A nanobody against ribosomal protein uS17

Our target is uS17, a protein of the small ribosomal subunit in bacteria. The site we are looking at combines loops and strands with the C-terminal tail, and it offers charged side chains, exposed backbone and a little hydrophobic surface.

Here is the target: MKREKVGRVVSDRMAKTIVVEVERRQRHPLYRKFVNKRSKFHAHDEANRAVIGDLVKIEETRPLSRKKHWKLVEILKQAEA

And here is the starting nanobody: QVKLEESGGGSVQAGGSLRLSCAASGHTIRTSIVGWFRQVPGKEREGVARIIVVRGSTWYADSVRDRFTISQDNAKNTVYLQMNSLKLEDTAIYYCTLREYSPTRREAGPAVWGQGTQVTVSS

This is the structural model for those sequences.
Amino acid sequence: MKREKVGRVVSDRMAKTIVVEVERRQRHPLYRKFVNKRSKFHAHDEANRAVIGDLVKIEETRPLSRKKHWKLVEILKQAEA
Amino acid sequence: QVKLEESGGGSVQAGGSLRLSCAASGHTIRTSIVGWFRQVPGKEREGVARIIVVRGSTWYADSVRDRFTISQDNAKNTVYLQMNSLKLEDTAIYYCTLREYSPTRREAGPAVWGQGTQVTVSS
Repeated sequence: MKREKVGRVVSDRMAKTIVVEVERRQRHPLYRKFVNKRSKFHAHDEANRAVIGDLVKIEETRPLSRKKHWKLVEILKQAEA
Repeated sequence: QVKLEESGGGSVQAGGSLRLSCAASGHTIRTSIVGWFRQVPGKEREGVARIIVVRGSTWYADSVRDRFTISQDNAKNTVYLQMNSLKLEDTAIYYCTLREYSPTRREAGPAVWGQGTQVTVSS
């Protein structure tokens, strides 16, 4: 089963590649309280469809390059700016 | 100063078609991201369709995919939204937006919004 993530596009400068920032609420291992964690993922955008600010769904895939282990599945909301 | 003028709205029976136009002045669409949003009063605006003109890349919301088509005419500096097989839920005010597109920018820039055009679908 392939993992999916939802996040915002924070970079679209590279051809066929976007950087997606995903925010997660995680339980702090020491304090037993929740904190927000943000991680960035490189995802393949074959058709260059996504732009900065878009809310997107990405899916885990075989490594497409050294850094690119995700692909764009869907643009959920276009950036309003 | 960039201005957008939407036109082509109106009333139509379900299953019908309308074509919206968004004419831009003061800036070329060729170097722009042009989008269509719609809003039903009392609800959040939702993105409908978008074109990144220099890339030729289009996007459509799932609710309109295969029914709506966005296109451009660079000579008239105009973007169109062809709306086919219209449904009651497509009733909304439709807004055109335009943003500068640059491959070197690091954040979404400000968008210019049109005044909106009403689309009403009846049974």

Every structure and outcome that follows comes from a structure prediction model, with no experimental check. Residues are numbered sequentially along each chain, rather than by an antibody scheme.

At the start, the binder's CDR2 lies along the target loop from Ala47 to Val51. Framework residues gather around the target's Gln78, and CDR3 comes near its Arg13 and Ala81. Each mutant is made from the best design so far and compared with it.

1. We begin in CDR2 with R50W, which comes out far behind in the prediction. The binder's Arg50 forms a salt bridge with target Asp54, hydrogen-bonds to the backbone of target Arg49 and rests against target Gln78. With tryptophan, the nanobody cannot be placed reliably. A rigid, neutral ring is presumably a poor substitute for a flexible, charged hydrogen-bond donor.

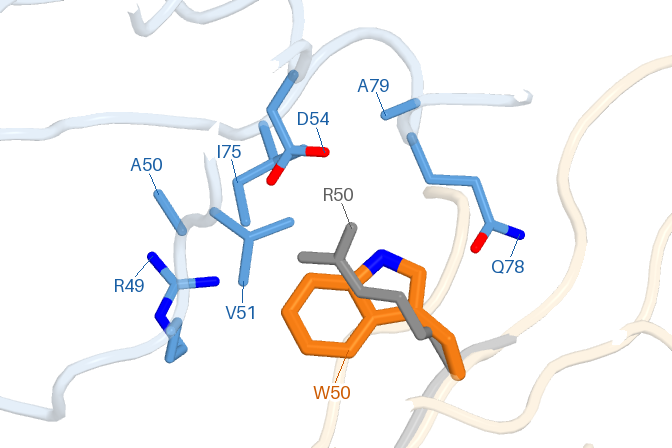
R50W overlaid on the earlier pose near target Arg49, Asp54 and Gln78, with the old side chain gray, the new one orange and target residues blue. Each close-up shows one of several predicted models, with close polar atoms joined by dashes; a bond that most other predictions lack is treated as absent in the text.

2. T104S, in CDR3, leaves the prediction about level. Threonine only grazes target Arg13, and so does serine, which is a methyl group smaller. Elsewhere, a backbone hydrogen bond from binder Ala49 to target Gln78 drops out at no evident cost. We keep Thr104.

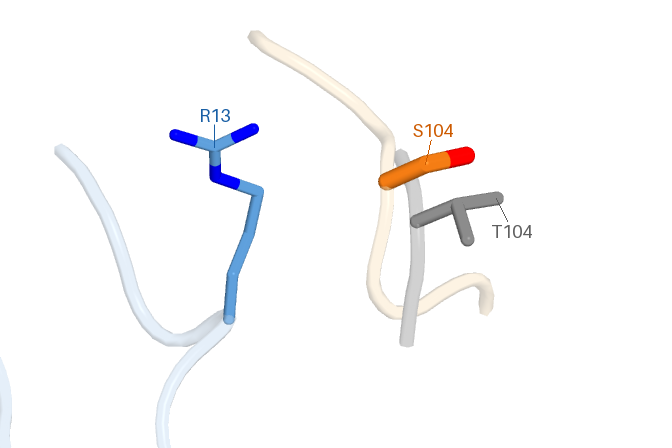
T104S beside target Arg13.

3. Back in CDR2 we have S57T, and the predicted effect is positive. Serine hydrogen-bonds to the backbone of target Ala47 and Asn48 and leans on Arg49, whereas threonine only brushes Ala47 and Asn48. The contacts therefore don't explain the gain, although a branched side chain might steady the local backbone. Thr57 is carried forward.

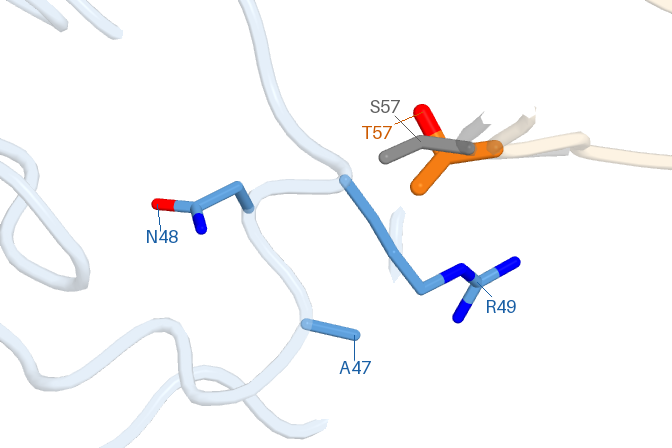
S57T beside target Ala47, Asn48 and Arg49.

4. R50F falls far behind this new design in the prediction. Phenylalanine has no charge to offer target Asp54 and no side-chain donor for the backbone of target Arg49. Losing both links is the likely reason that no dependable complex emerges.

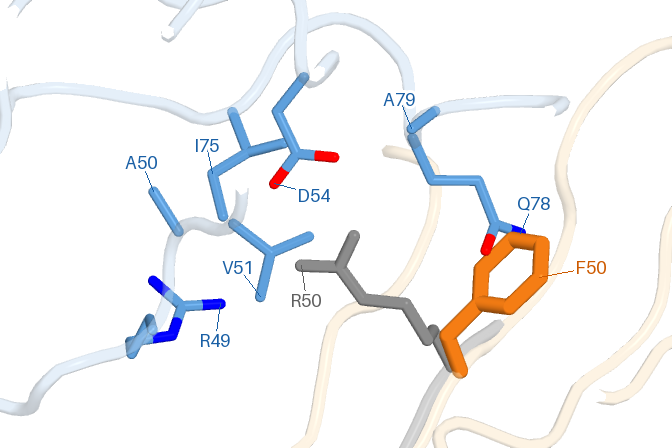
R50F overlaid on the earlier pose, near target Arg49, Asp54 and Gln78.

5. R99G+Y101L changes CDR3 in two places, and the predicted effect is strongly negative. Beforehand, binder Arg99 lies against target Ala81 and binder Tyr101 skims target Val51. Afterward, the nanobody's position is uncertain. Glycine may loosen the loop, and leucine removes an aromatic ring, but this mutant cannot separate the two effects.

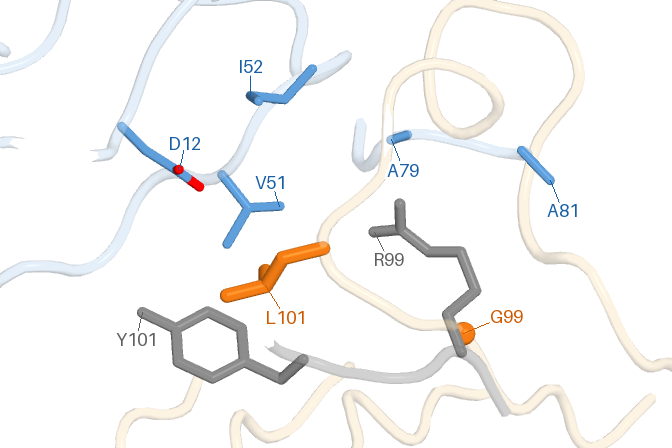
R99G+Y101L overlaid on the earlier pose, near target Val51, Ile52 and Ala81.

6. With R50Y, the design comes out far behind in the prediction. No trustworthy arrangement replaces arginine's contacts with target Arg49, Asp54 and Gln78. Tyrosine can donate a hydrogen bond, so a donor alone seems insufficient without arginine's charge and shape.

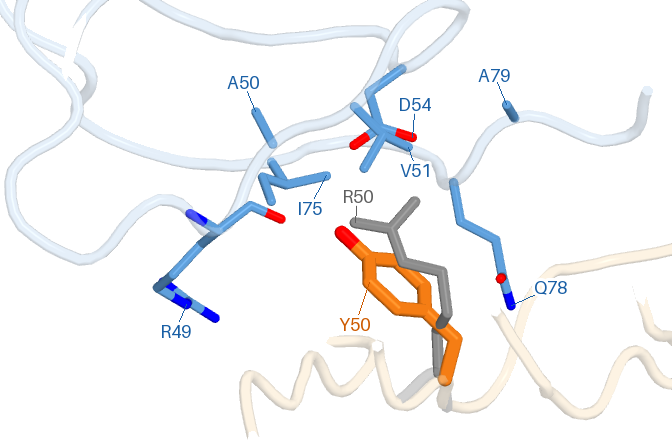
R50Y overlaid on the earlier pose, among target Arg49, Asp54 and Gln78.

7. For T57R, in CDR2, the predicted effect is negative. Threonine sits lightly against target Ala47 and Asn48, while arginine leaves the docking in doubt. Since serine and threonine both fit here, we might infer that this loop leaves little room for a long, charged side chain. Thr57 stays.

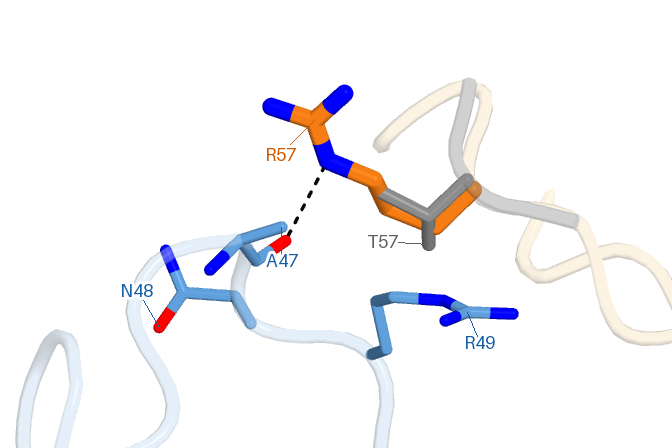
T57R with target Ala47, Asn48 and Arg49.

8. R50S+Y101F pairs a CDR2 mutation with one in CDR3, and it lands far behind in the prediction. Serine cannot reproduce the salt bridge to target Asp54, phenylalanine drops the hydroxyl from the ring near target Val51, and the complex has no reliable geometry. The earlier mutants make the loss of Arg50 our main suspect, though Y101F is not tested alone.

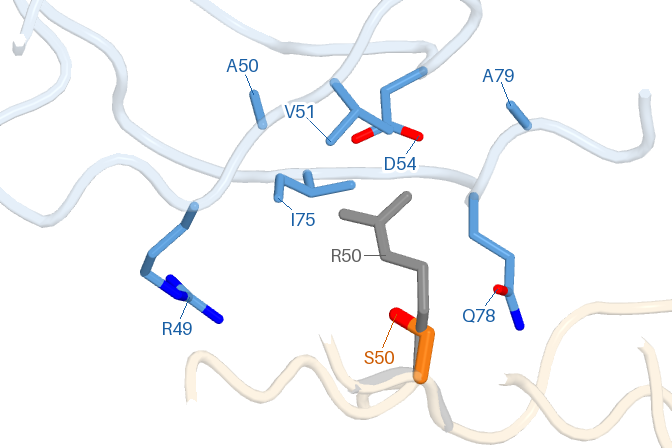
R50S overlaid on the earlier pose, near target Arg49, Asp54 and Gln78.

9. R99S, in CDR3, has a strongly negative predicted effect. Arginine's contact with target Ala81 gives way to an uncertain placement of the whole binder. This time position 99 is isolated, so we can see that it matters. That modest contact hardly explains so large a loss, and arginine may also help shape CDR3.

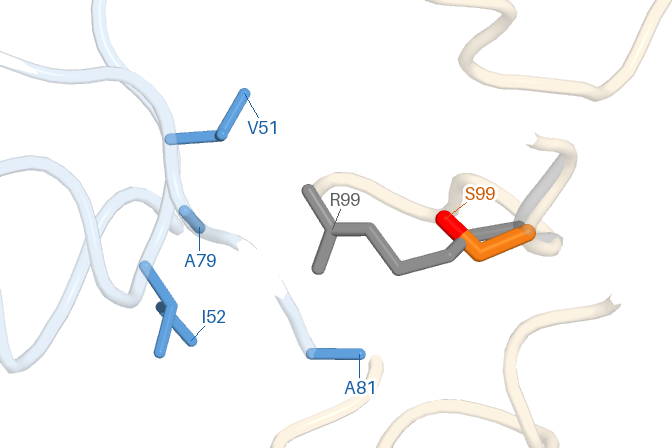
R99S overlaid on the earlier pose, near target Val51, Ile52, Ala79 and Ala81.

10. Further along CDR3, P103E makes essentially no difference to the prediction. Proline only just reaches target Arg13. You might expect glutamate to pair with that arginine, but it makes no lasting contact with the target. We keep Pro103.

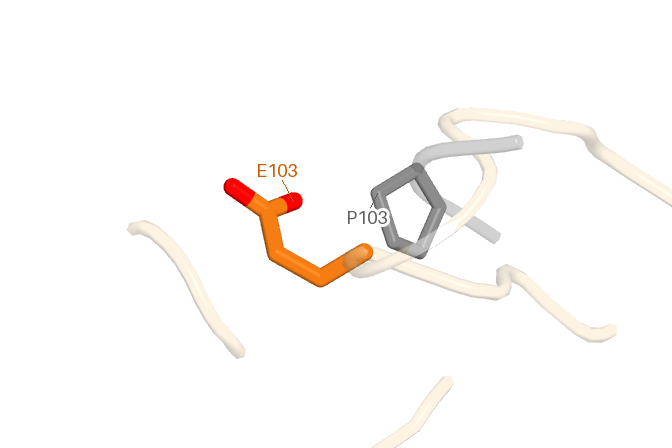
P103E, with no target residue close enough to be drawn.

11. R55Y, in CDR2, comes out ahead in the prediction. Arginine lies against target Asn48 and hydrogen-bonds to its backbone, and tyrosine keeps the packing without the bond. New contacts appear elsewhere: binder Ile52 with target Arg49, binder Thr57 with target Ala47, and binder Arg106 with target Met14. The gain may thus come from a closer fit across both loops. Tyr55 joins Thr57 in the best design so far.

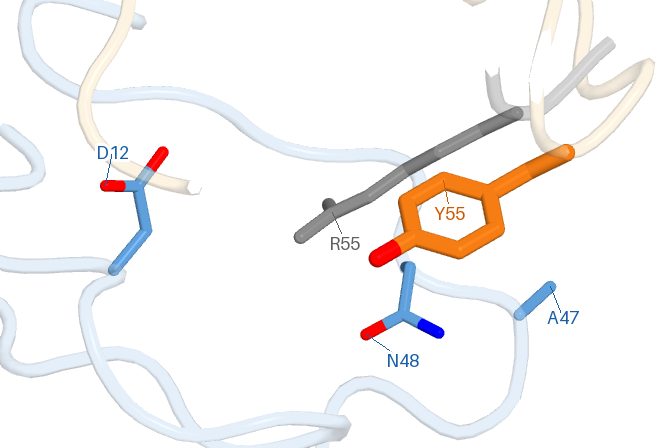
R55Y with target Asp12, Ala47 and Asn48.

12. Next is R106D, in CDR3, where the predicted effect is negative. Arginine stretches along target Arg13, Met14 and Ala15. Aspartate instead makes a hydrogen bond to target Ser11 and a salt bridge with Arg13, while binder Thr57 gains a bond to the backbone of target Asn48. That sounds attractive, but the new carboxylate also sits near target Asp12. Repulsion and lost packing may outweigh the added bonds.

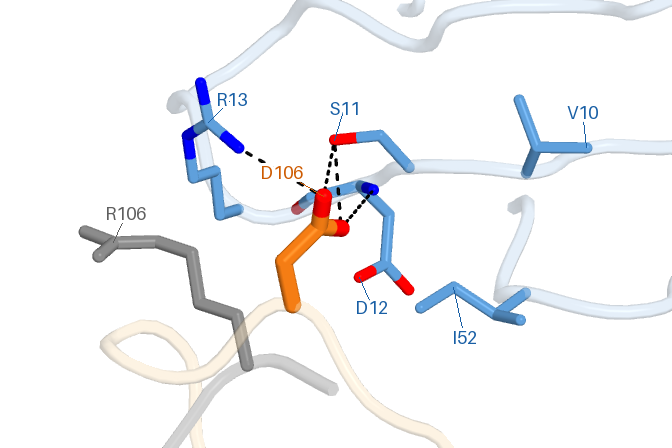
R106D near target Ser11, Asp12 and Arg13, with the old binder overlaid on the new pose.

13. At the same position, R106I comes out behind in the prediction. Isoleucine gives up the packing along target Arg13 to Ala15 and finds no stable partner. With both an acidic and a hydrophobic replacement trailing, arginine's long reach looks useful, and Arg106 stays.

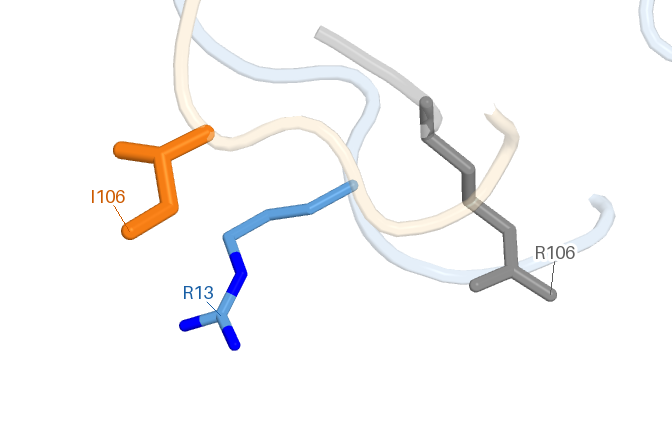
R106I near target Arg13, with the old binder overlaid on the new pose.

14. Y55E+E107S alters CDR2 and CDR3 together, and its predicted effect is positive. Glu55 stays against target Asn48 and adds a hydrogen bond to it. Ser107 trades glutamate's salt bridge with target Arg13 for a hydrogen bond to target Asp12 and contact with Val51. Nearby, binder Arg99 now bonds to the backbone of target Ile52, binder Tyr101 settles onto target Val51, and binder Arg106 exchanges target Met14 for Asp12. A small, neutral residue may let CDR3 sit closer, but we cannot credit either mutation alone. Both are carried forward.

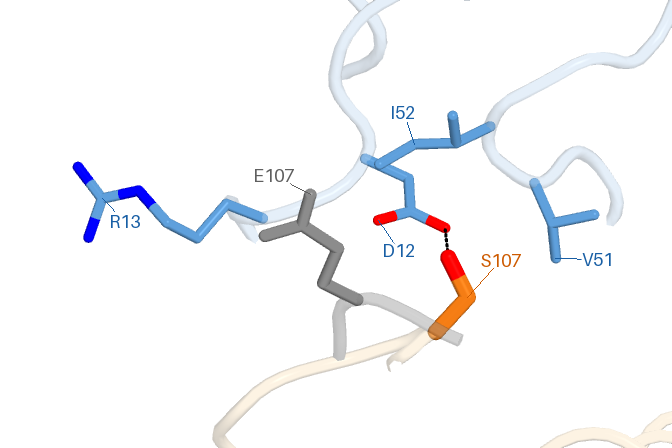
E107S with target Asp12, Arg13, Val51 and Ile52.

15. S107K puts the design far behind in the prediction. Lysine might have paired with target Asp12, yet it holds no consistent contact, and serine's links to Asp12 and Val51 vanish. Binder Arg106 picks up bonds to target Asn48 and the Asp12 backbone, while binder Glu55 loses Asn48 and binder Ile52 loses target Arg49. The longer side chain seems to disturb both loops.

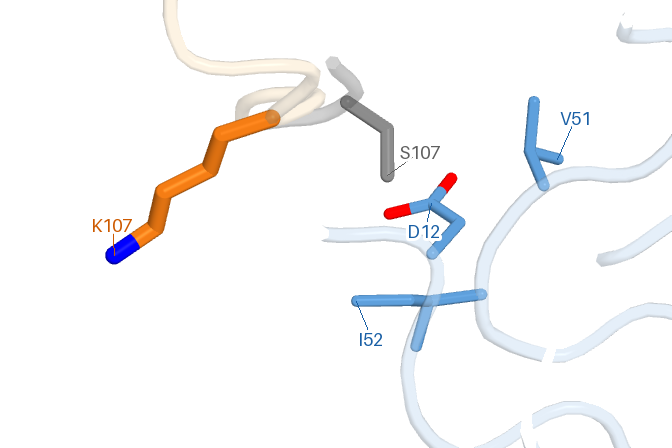
S107K with target Asp12, Val51 and Ile52.

16. I52L, in the binder's CDR2, has a negative predicted effect. Isoleucine rests on target Arg49, whereas leucine turns to target Val51. Binder Ser107 loses its own contact with that valine, and binder Glu55 loses its hydrogen bond to target Asn48. The two side chains are isomers, so the position of the branch is probably what counts.

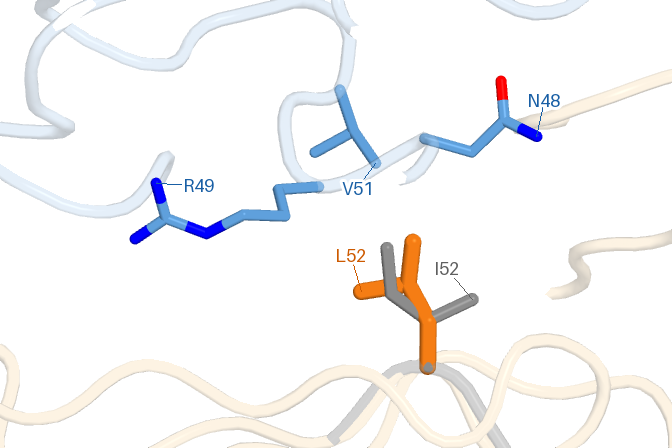
I52L with target Asn48, Arg49 and Val51.

17. Y101I, in CDR3, comes out far behind in the prediction. Tyrosine lies against target Val51, but isoleucine keeps no hold on the target. Binder Glu55 also loses its bond to target Asn48, and binder Arg106 leaves target Asp12 and Ala15. New packing of binder Phe37 and Arg50, against target Ala79 and Val51 respectively, does not compensate. The broad ring likely helps seat the loop.

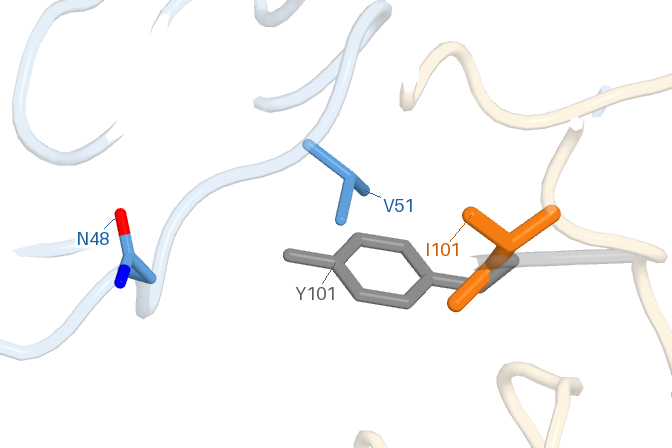
Y101I with target Asn48 and Val51.

18. With P110G, in CDR3, the predicted effect is about neutral. Neither proline nor glycine keeps in touch with the target, and any added flexibility appears to be tolerated. Pro110 stays.

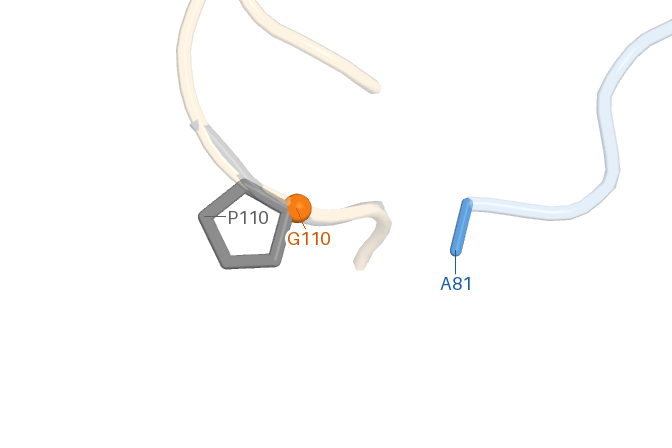
P110G near target Ala81.

The best design overall is therefore mutant 14, which is R55E+S57T+E107S relative to the start. It comes out far ahead of the starting nanobody in the prediction, and its interface is modelled with confidence.

Here is its sequence: QVKLEESGGGSVQAGGSLRLSCAASGHTIRTSIVGWFRQVPGKEREGVARIIVVEGTTWYADSVRDRFTISQDNAKNTVYLQMNSLKLEDTAIYYCTLREYSPTRRSAGPAVWGQGTQVTVSS

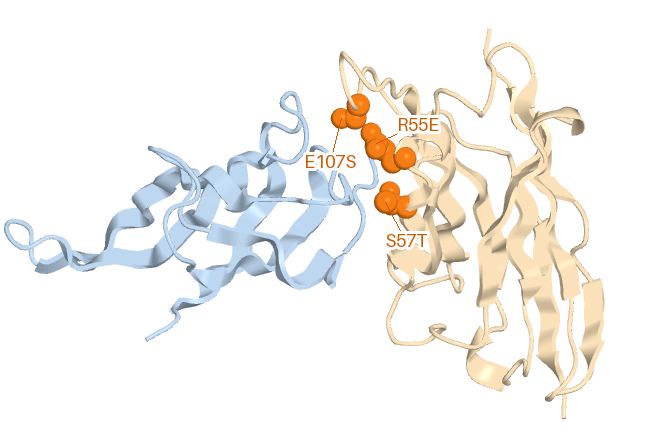
The whole final complex, with the target pale blue, the binder pale orange and the side chains changed by R55E+S57T+E107S as orange spheres.

So what does this target want from a binder? The predictions favor arginine at binder position 50, where it reaches both target Asp54 and the Arg49 backbone. In CDR3 they favor Arg99 at the backbone of target Ile52, Tyr101 against target Val51, and a long Arg106 along the target's Asp12 to Ala15 loop. Binder Trp36, Phe37, Ala49 and Trp59 surround target Gln78, although no mutant tests them.

Along the target's Ala47 to Arg49 stretch, the preferred binder residues are isoleucine at 52 and threonine at 57. Glutamate at 55 is favored together with a small, polar serine at 107, giving hydrogen bonds to target Asn48 and Asp12. Binder positions 103, 104 and 110 tolerate the changes tried. What the predictions advise against is an aromatic ring at 50, leucine at 52, a shorter side chain at 99 or 106, an aliphatic one at 101, and a long, positive one at 57 or 107.